# Designing a minibinder against a fungal cofilin

The surface this binder covered on cofilin from Basidiomycota had two neighbouring parts: the exposed edge of a beta strand, and the face of a helix lined with small or nonpolar residues and flanked by charges. All the gains, losses and ties described here were estimated by computation, as were the structures, and none was measured.

Target sequence: MYRLDRKSKYIIYAISDDSKEIVVEKVSEAQSYDDFLEDLPSGSCRYAVYDFEYCAEETEGKRNKLCFFTWSPDDAKIKNKMVYAASKRALREALVGIALEIQGTDASEVAYQTVLEKALKR

Starting binder, 90 residues: QKSISLEFLFEQQIKSIKNPVVKKVLKKYFNLFKKVKNEDESDEVIILFLALALLLAKVEESGNDEVDEETIEEYFKEVKEEVKEEIKNE

This is the structural model for those sequences.
Amino acid sequence: MYRLDRKSKYIIYAISDDSKEIVVEKVSEAQSYDDFLEDLPSGSCRYAVYDFEYCAEETEGKRNKLCFFTWSPDDAKIKNKMVYAASKRALREALVGIALEIQGTDASEVAYQTVLEKALKR
Amino acid sequence: QKSISLEFLFEQQIKSIKNPVVKKVLKKYFNLFKKVKNEDESDEVIILFLALALLLAKVEESGNDEVDEETIEEYFKEVKEEVKEEIKNE
């Protein structure tokens, strides 16, 4: 499965319309977390891998955690949500180095601060 | 841009299962899914796909503790019916 290289910040995955494949929809070098959030559409599900950079108060250096996102917005169709939920493990097992898993149904669950709090816990 | 087949990914998940009873049941339903998928793109194909994937997820959560083949078969039947009802509400 396609994974982040040194220049990429995040990847957006989608399941094909025929539900037979997981496809790489977008690979982005954009550094702003807000740019990533704009790529999570209303009305349909996605997966993503994001190289989440943050600073812990107890260190002066920045840290990175590779985050796996399951985006399942409340206004997506039930069949779409079920297909993504059922396929999640298949993609997750193909990815290497995931440190955090984030499930989001709305903006608050994927907000920068929400992910930061989870990153700081471990 | 690359893609990868979900059929291939499910096959890899099943190969990684250590419990032989669980693996045997999952292989049976995976083979059924492959046969039905090649013949039709009906709701039955999608139901089998979702039921198989949810069964794989549940087996991982339980830690593969296993009693017998009949128990797993009944669980698969239950998952399949749950998926059917969720899809009908769409």
């Amino acid at each position: 499965m396609y994974r982040l290289d040194r220049k990429s910040k995040y990847i957006i995955y989608a399941i094909s319309d025929d539900s037979k494949e997981i496809v790489v929809e977008k690979v982005s070098e954009a550094q702003s977390y807000d740019d990533f959030l704009e790529d999570l559409p209303s009305g349909s599900c996605r997966y993503a891998v994001y190289d989440f950079e943050y600073c812990a108060e107890e260190t002066e250096g920045k840290r990175n955690k590779l985050c796996f996102f399951t985006w399942s917005p409340d206004d997506a169709k039930i069949k779409n949500k079920m297909v993504y939920a059922a396929s999640k493990r298949a993609l997750r097992e193909a990815l290497v180095g995931i440190a955090l898993e984030i499930q989001g149904t709305d903006a608050s669950e994927v907000a920068y601060q929400t992910v930061l709090e989870k990153a700081l816990k471990r | 841009q690359k893609s990868i087949s979900l059929e291939f990914l499910f096959e890899q998940q099943i190969k990684s299962i250590k419990n032989p009873v669980v693996k045997k049941v999952l292989k049976k339903y995976f083979n059924l899914f492959k046969k039905v998928k090649n013949e039709d793109e009906s709701d039955e194909v999608i139901i089998l796909f979702l039921a198989l994937a949810l069964l794989l997820a549940k087996v991982e959560e339980s830690g593969n503790d296993e009693v017998d083949e009949e128990t797993i078969e009944e669980y698969f039947k239950e998952v399949k019916e749950e998926v059917k009802e969720e899809i009908k509400n769409e």

The binder's short N-terminal strand paired with cofilin's Lys20 to Val24, while its helices lay across cofilin's Ile78 to Ala90. Each variant was built on the baseline, meaning the best design so far, and compared with it.

## The strand edge and the binder's C-terminal end

Changing binder Lys2 to His made no real difference by the score. Histidine kept the backbone hydrogen bond to cofilin's Val24 and added packing against its Tyr2. A backbone bond needs no particular side chain, which may explain the tie. The baseline stayed.

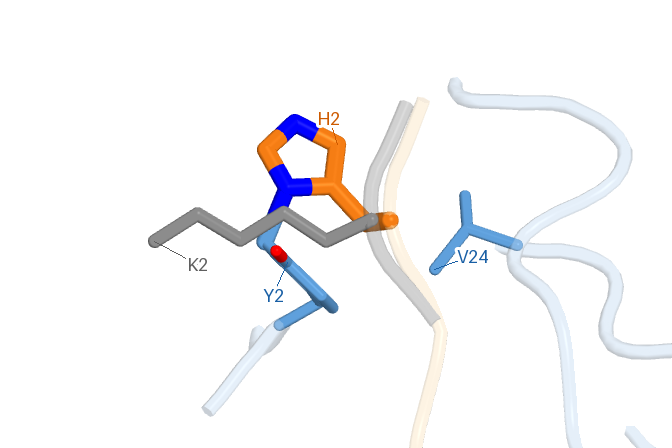
Binder Lys2 to His beside cofilin's Tyr2 and Val24, with the old side chain gray, the new one orange and the target's residues blue. These views use one predicted model apiece and draw its polar contacts as dashes; the discussion ignores those that don't recur across predictions.

Pairing Lys2 to His with Glu86 to Val, in the binder's fourth helix, was also predicted to be neutral. Valine touched cofilin's Met82 just as glutamate had, and binder Asp43 gained a salt bridge to cofilin's Lys79. Neither change was kept.

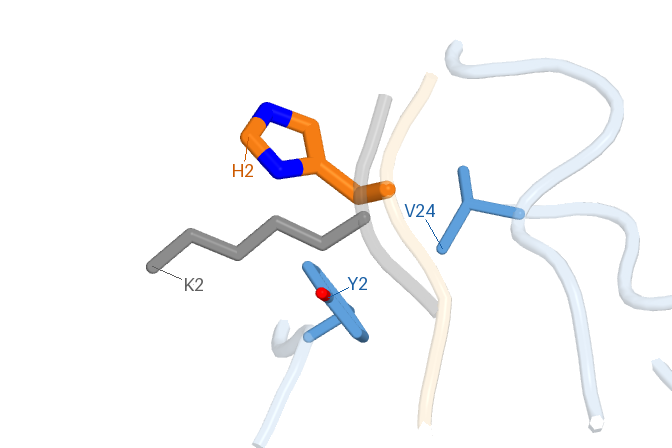
Binder Lys2 to His, with cofilin's Tyr2 and Val24.

Ile4 to Met together with Glu90 to Gln was predicted to destabilize the complex. Ile4 had made a backbone bond to cofilin's Ile22, and Glu90 had sat against its Lys77, Ile78 and Lys79. The variant could not be placed reliably on the target, leaving no contacts to explain the loss, and was dropped.

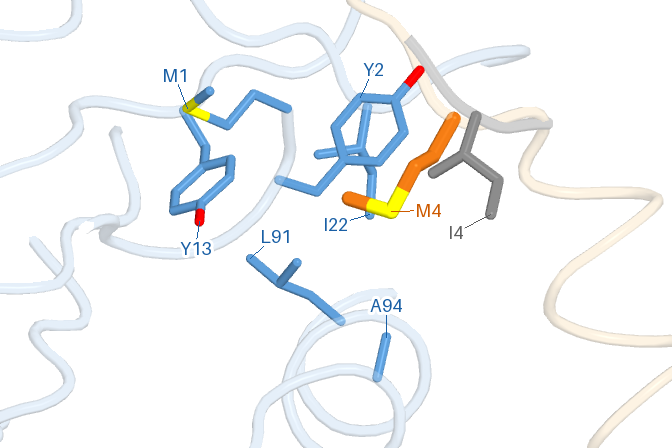
Binder Ile4 to Met among cofilin's Met1, Tyr2, Tyr13, Ile22, Leu91 and Ala94.

## The binder's first and third helices

Shortening Leu9 to Val was expected neither to help nor to hurt. The smaller hydrophobe still reached cofilin's Ala90. Nearby, binder Ile4 picked up cofilin's Leu91 while binder Gln13 let go of Ala90, apparently an even trade. Leucine stayed.

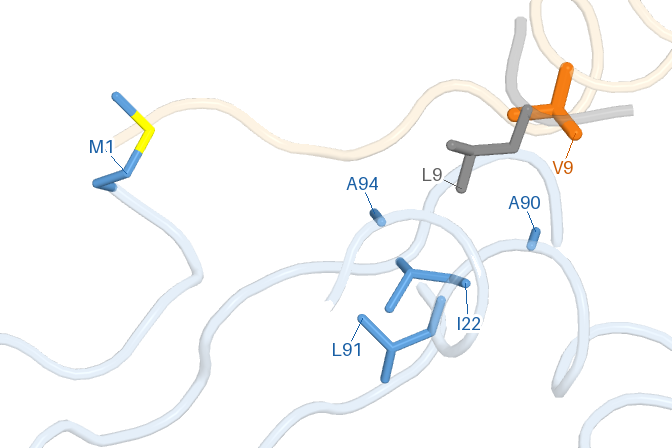
Binder Leu9 to Val, with cofilin's Met1, Ile22, Ala90, Leu91 and Ala94.

The variant with Gln13 to Leu and Glu90 to Gln was superior by the score and became the baseline. Leu13 kept the packing on cofilin's Arg89 and Ala90 and extended it to Glu93. Leucine plausibly suited a patch formed by an alanine and the carbon stems of charged side chains. Gln90 retained only cofilin's Ile78, giving up a hydrogen bond to the Lys79 backbone. The contacts pointed toward Leu13, but neither change was tested alone.

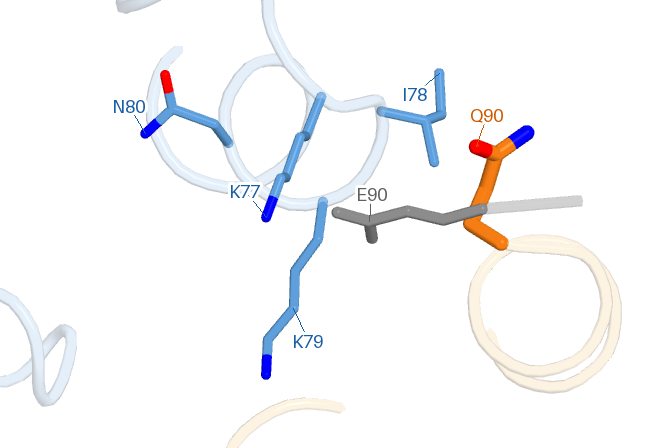
Binder Glu90 to Gln near cofilin's Lys77, Ile78, Lys79 and Asn80.

Glu60 to Pro was expected to hurt, and was discarded. It removed a salt bridge to cofilin's Arg89, and binder Leu9, Leu13 and Ile46 also lost some packing. Proline lacks both the charge and a backbone NH, so it probably disturbed the third helix as well as the ion pair.

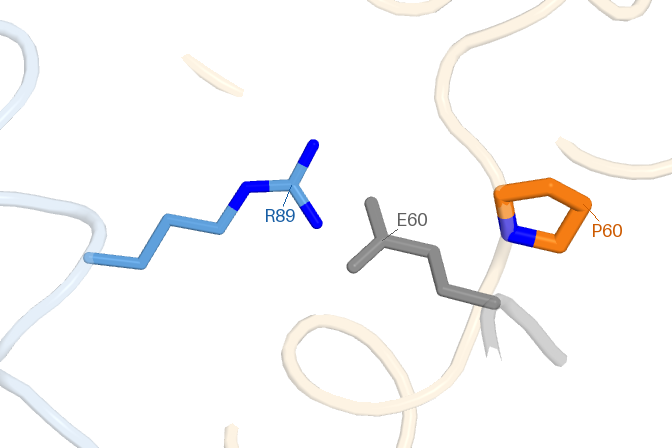
Binder Glu60 to Pro opposite cofilin's Arg89.

## Where the strand meets the helices

Combining Leu6 to Met with Phe10 to Val was predicted to destabilize the complex greatly. Leu6 had packed against cofilin's Lys20, Glu21 and Ile22 and bonded to the Lys20 backbone, whereas Phe10 only grazed its Ala90. No trustworthy binding arrangement emerged, so the blame could not be divided. Both changes were rejected.

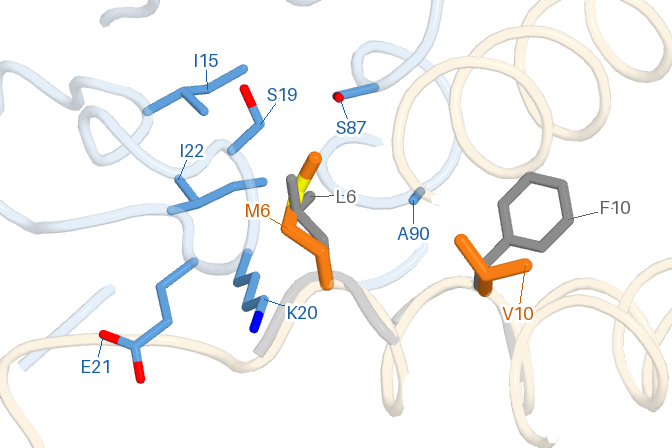
Binder Leu6 to Met and Phe10 to Val, with cofilin's Ile15, Ser19 to Ile22, Ser87 and Ala90.

On its own, Leu6 to Phe was inferior by the score. Again the placement of the binder was uncertain. The site that held leucine may have been too tightly shaped for a rigid aromatic ring, and Leu6 was retained.

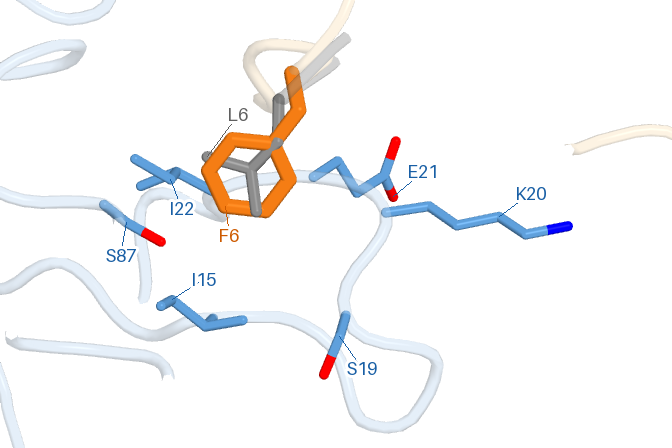
Binder Leu6 to Phe beside cofilin's Ile15, Ser19 to Ile22 and Ser87.

Ile4 to Trp with Leu56 to Pro was expected to hurt and was not adopted. Tryptophan kept the backbone bond to cofilin's Ile22 and spread over its Tyr2, Tyr13, Ile22 and Leu91. However, Pro56 nearly lost leucine's contact with cofilin's Arg89, and binder Ser3 lost its hydrogen bond to Glu21. Either a proline-strained helix or a crowded strand could have outweighed the added packing.

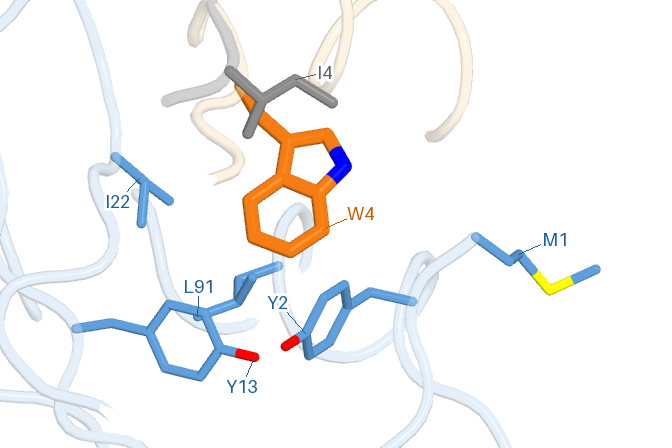
Binder Ile4 to Trp among cofilin's Met1, Tyr2, Tyr13, Ile22 and Leu91.

Together, Lys2 to Arg and Leu50 to Asn were predicted to stabilize the complex, and both entered the baseline. Arginine added packing on cofilin's Val24 to the existing backbone bond. Asn50 gave up cofilin's Val83 but stayed against Met82 and hydrogen-bonded to its backbone, which leucine's side chain could not do. Binder Ile87 also reached Met82. Either change could have supplied the gain.

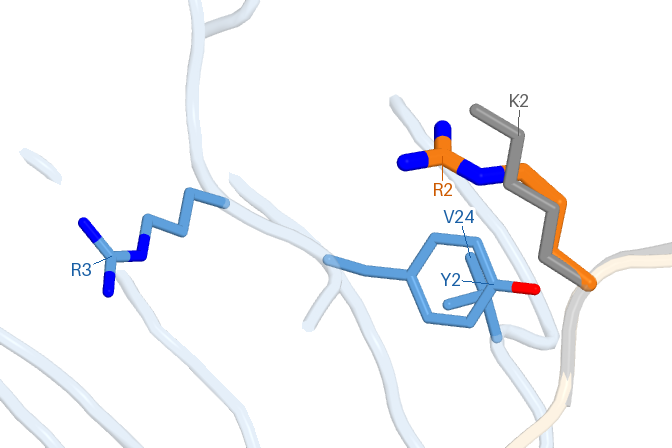
Binder Lys2 to Arg, with cofilin's Tyr2, Arg3 and Val24.

A variant carrying Ser5 to Val and Leu6 to Met was far inferior by the score and was set aside. Valine, like serine, only brushed cofilin's Lys20 and Glu21. Met6 kept the backbone bond and exchanged packing on cofilin's Glu21 for Ile15 and Ser87, while binder Leu56 lost Arg89. These shifts did not explain so large a drop, though Met6 had now appeared in both of the steep declines so far.

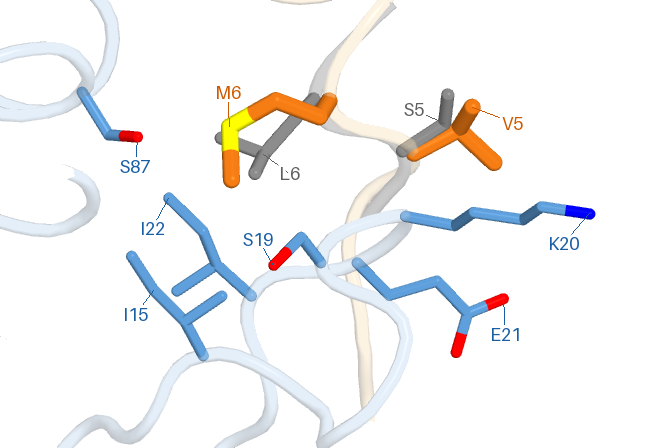
Binder Ser5 to Val and Leu6 to Met near cofilin's Ile15, Ser19 to Ile22 and Ser87.

Arg2 to Gln plus Ile4 to Met came out level by the score, so the baseline held. Both backbone bonds survived, Gln2 added cofilin's Met1, and Met4 reached its Tyr2, Tyr13, Ile22 and Leu91. As with tryptophan, the broader packing did not come with a better result.

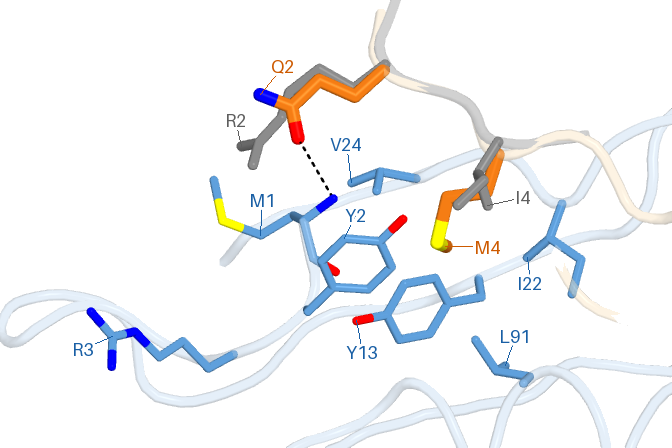
Binder Arg2 to Gln and Ile4 to Met, with cofilin's Met1 to Arg3, Tyr13, Ile22, Val24 and Leu91.

## The face of cofilin's helix

Lys27 to Gln with Ala53 to Gly was expected to help, and the pair was carried forward. Binder position 27 made no lasting target contact either way. Glycine largely gave up alanine's contact with cofilin's Ala86, but neighbouring Leu54 gained Ala85 and Ala86, and binder Glu86 reached Ile78. Binder Asp43 and Ile46 lost cofilin's Lys79, and Phe49 lost Ala86. Removing a methyl group may have let the helices settle differently, although an effect of Gln27 could not be excluded.

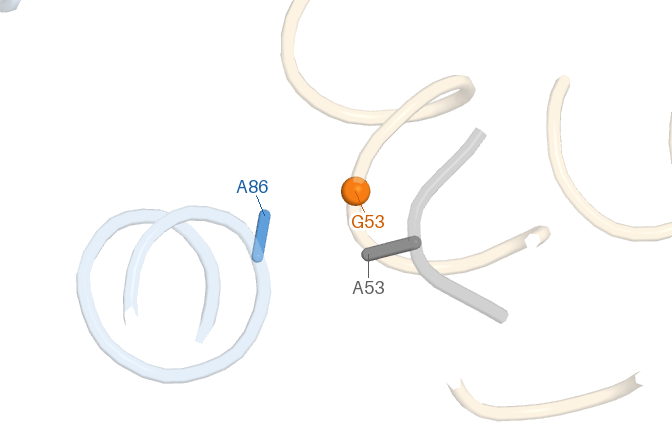
Binder Ala53 to Gly facing cofilin's Ala86.

Glu86 to Val, this time alone, was predicted to stabilize the complex greatly and joined the baseline. Valine kept the contacts with cofilin's Ile78 and Met82 and added Lys79. A compact hydrophobe probably suited this nonpolar patch better than a carboxylate that prefers water. The same change had been neutral alongside His2, when position 86 touched only Met82, so its value seemed to depend on the intervening changes bringing Ile78 within reach.

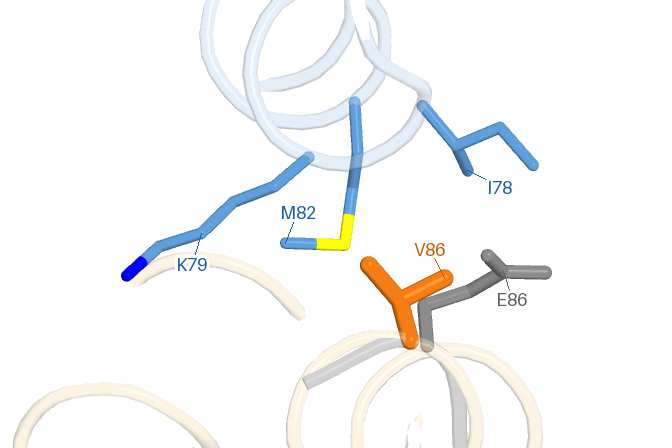
Binder Glu86 to Val against cofilin's Ile78, Lys79 and Met82.

## The strand and its neighbouring helices

Leu6 to Ile combined with Phe49 to Leu was expected to hurt badly and was rejected. Ile6 held the backbone bond but traded cofilin's Ser87 for Ile15. Position 49 went from grazing cofilin's Ser19 to grazing Ala86 and Ser87. Despite gains elsewhere, binder Leu54 lost Met82, Ala85 and Ala86, suggesting that the third helix had shifted on the target.

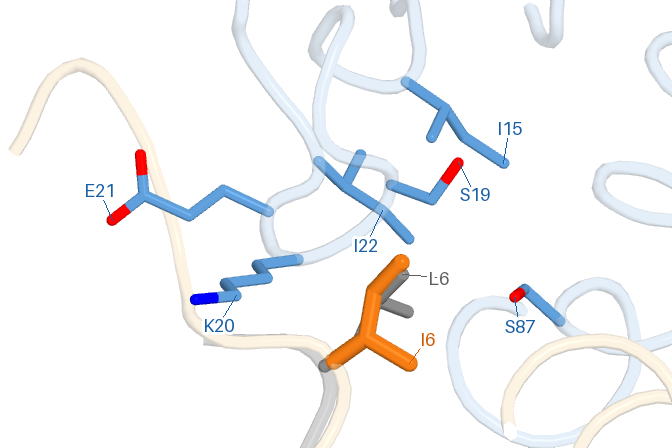
Binder Leu6 to Ile, with cofilin's Ile15, Ser19 to Ile22 and Ser87.

Ser3 to Asn with Leu13 to Arg was predicted to destabilize the complex severely, so neither was kept. Asparagine reproduced serine's hydrogen bond to cofilin's Glu21 and its packing on Glu21 and Val23. Arg13 lost cofilin's Ala90 and Glu93 and put a positive charge beside Arg89, while binder Leu6 and Phe10 also lost packing on that helix. Repulsion was the likelier cause, though it was not isolated.

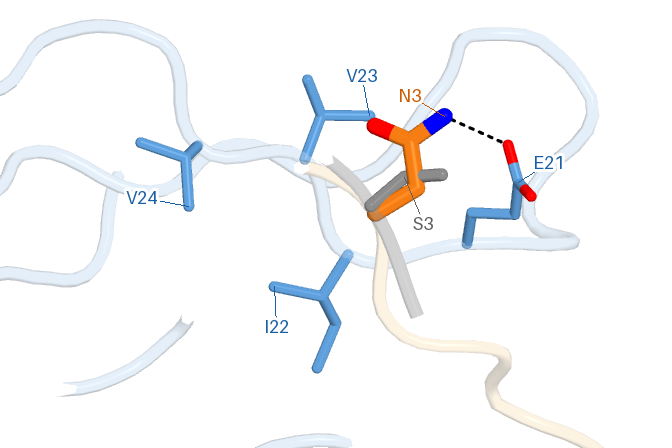
Binder Ser3 to Asn along cofilin's Glu21 to Val24.

With Arg2 to Asn and Asn50 to Glu, the predicted stability was essentially unchanged, and the baseline stood. Asn2 kept the backbone bond to cofilin's Val24, and Glu50 stayed on Met82 while losing Ala86. Neither position seemed to demand one particular polar side chain.

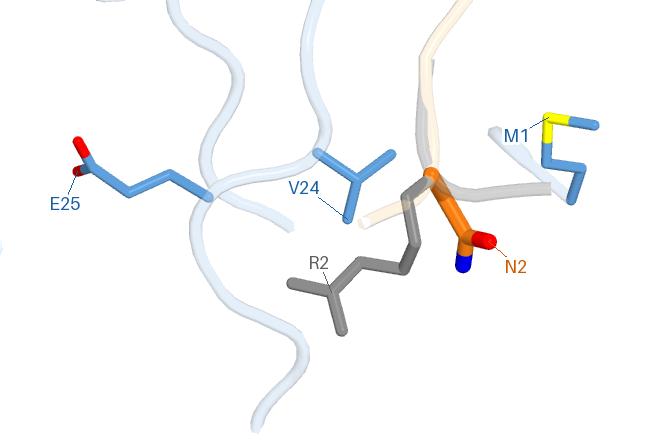
Binder Arg2 to Asn near cofilin's Met1, Val24 and Glu25.

The pairing of Phe49 to Ala and Leu56 to Tyr was much inferior by the score and was abandoned. Ala49 lost a marginal touch on cofilin's Ser19, Tyr56 still met Arg89, and binder Phe10 lost Ser87. Such small differences did not account for the result, and disturbed packing within the binder was one possibility.

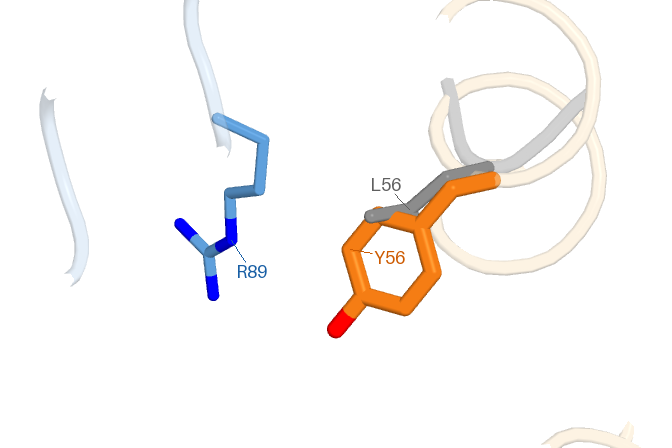
Binder Leu56 to Tyr beside cofilin's Arg89.

Arg2 to Asn with Val83 to Leu was expected to hurt and was not kept. The backbone bond to cofilin's Val24 persisted, and Leu83 packed on its Met82 as valine had, but binder Leu54 lost Met82. Since Asn2 had been tolerated in another pairing, crowding by the larger Leu83 was the more plausible explanation.

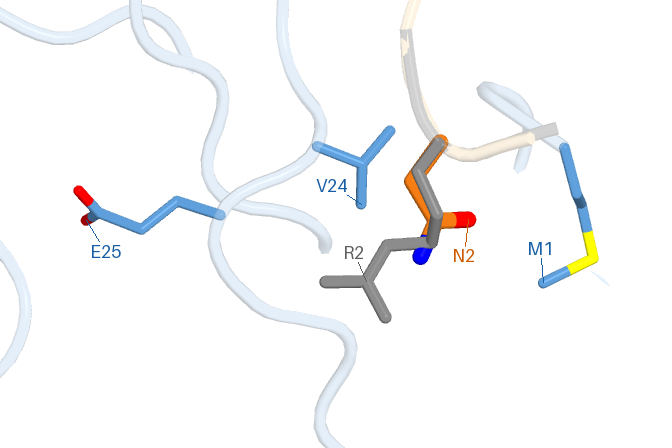
Binder Arg2 to Asn, with cofilin's Met1, Val24 and Glu25.

## The whole interface

The best design was the baseline reached with Glu86 to Val, which also carried Lys2 to Arg, Gln13 to Leu, Lys27 to Gln, Leu50 to Asn, Ala53 to Gly and Glu90 to Gln. It was far superior to the start by the score, with a confidently predicted interface.

Final binder: QRSISLEFLFEQLIKSIKNPVVKKVLQKYFNLFKKVKNEDESDEVIILFNALGLLLAKVEESGNDEVDEETIEEYFKEVKEEVKEVIKNQ

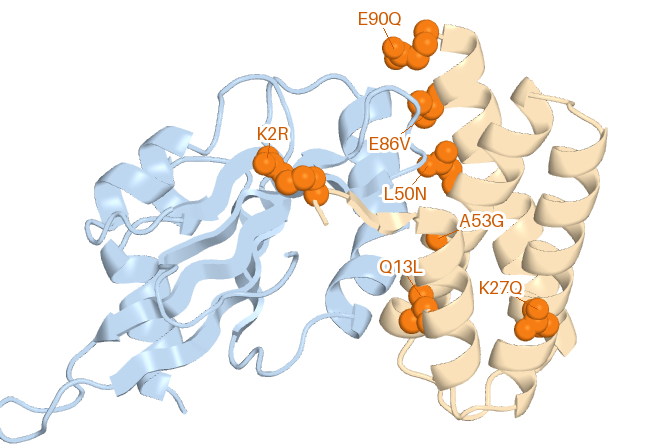
The final complex, with cofilin pale blue, the binder pale orange and the side chains that differ from the start as orange spheres.

At cofilin's strand edge, the predictions favored backbone pairing from binder positions 2, 4 and 6 to Val24, Ile22 and Lys20, with Ser3 hydrogen-bonding to Glu21. Position 2 accepted several polar side chains, and extra bulk at 4 showed no benefit. Leucine was preferred at 6, where every variant with a replacement fared worse, although only phenylalanine was tested alone.

On cofilin's helix, they favored nonpolar cover for Ala90 from binder Leu9, Phe10 and Leu13, with Leu56 and acidic Glu60 meeting Arg89. Around cofilin's Ile78, Met82 and Ala86, the preferred arrangement was a polar residue at binder position 50, glycine at 53 beside Leu54, and compact valines at 83 and 86, the latter giving the clearest single gain. The predictions argued against proline in the third helix and, less firmly because those changes came in pairs, against a positive charge beside Arg89, a smaller residue at 49 or a larger one at 83.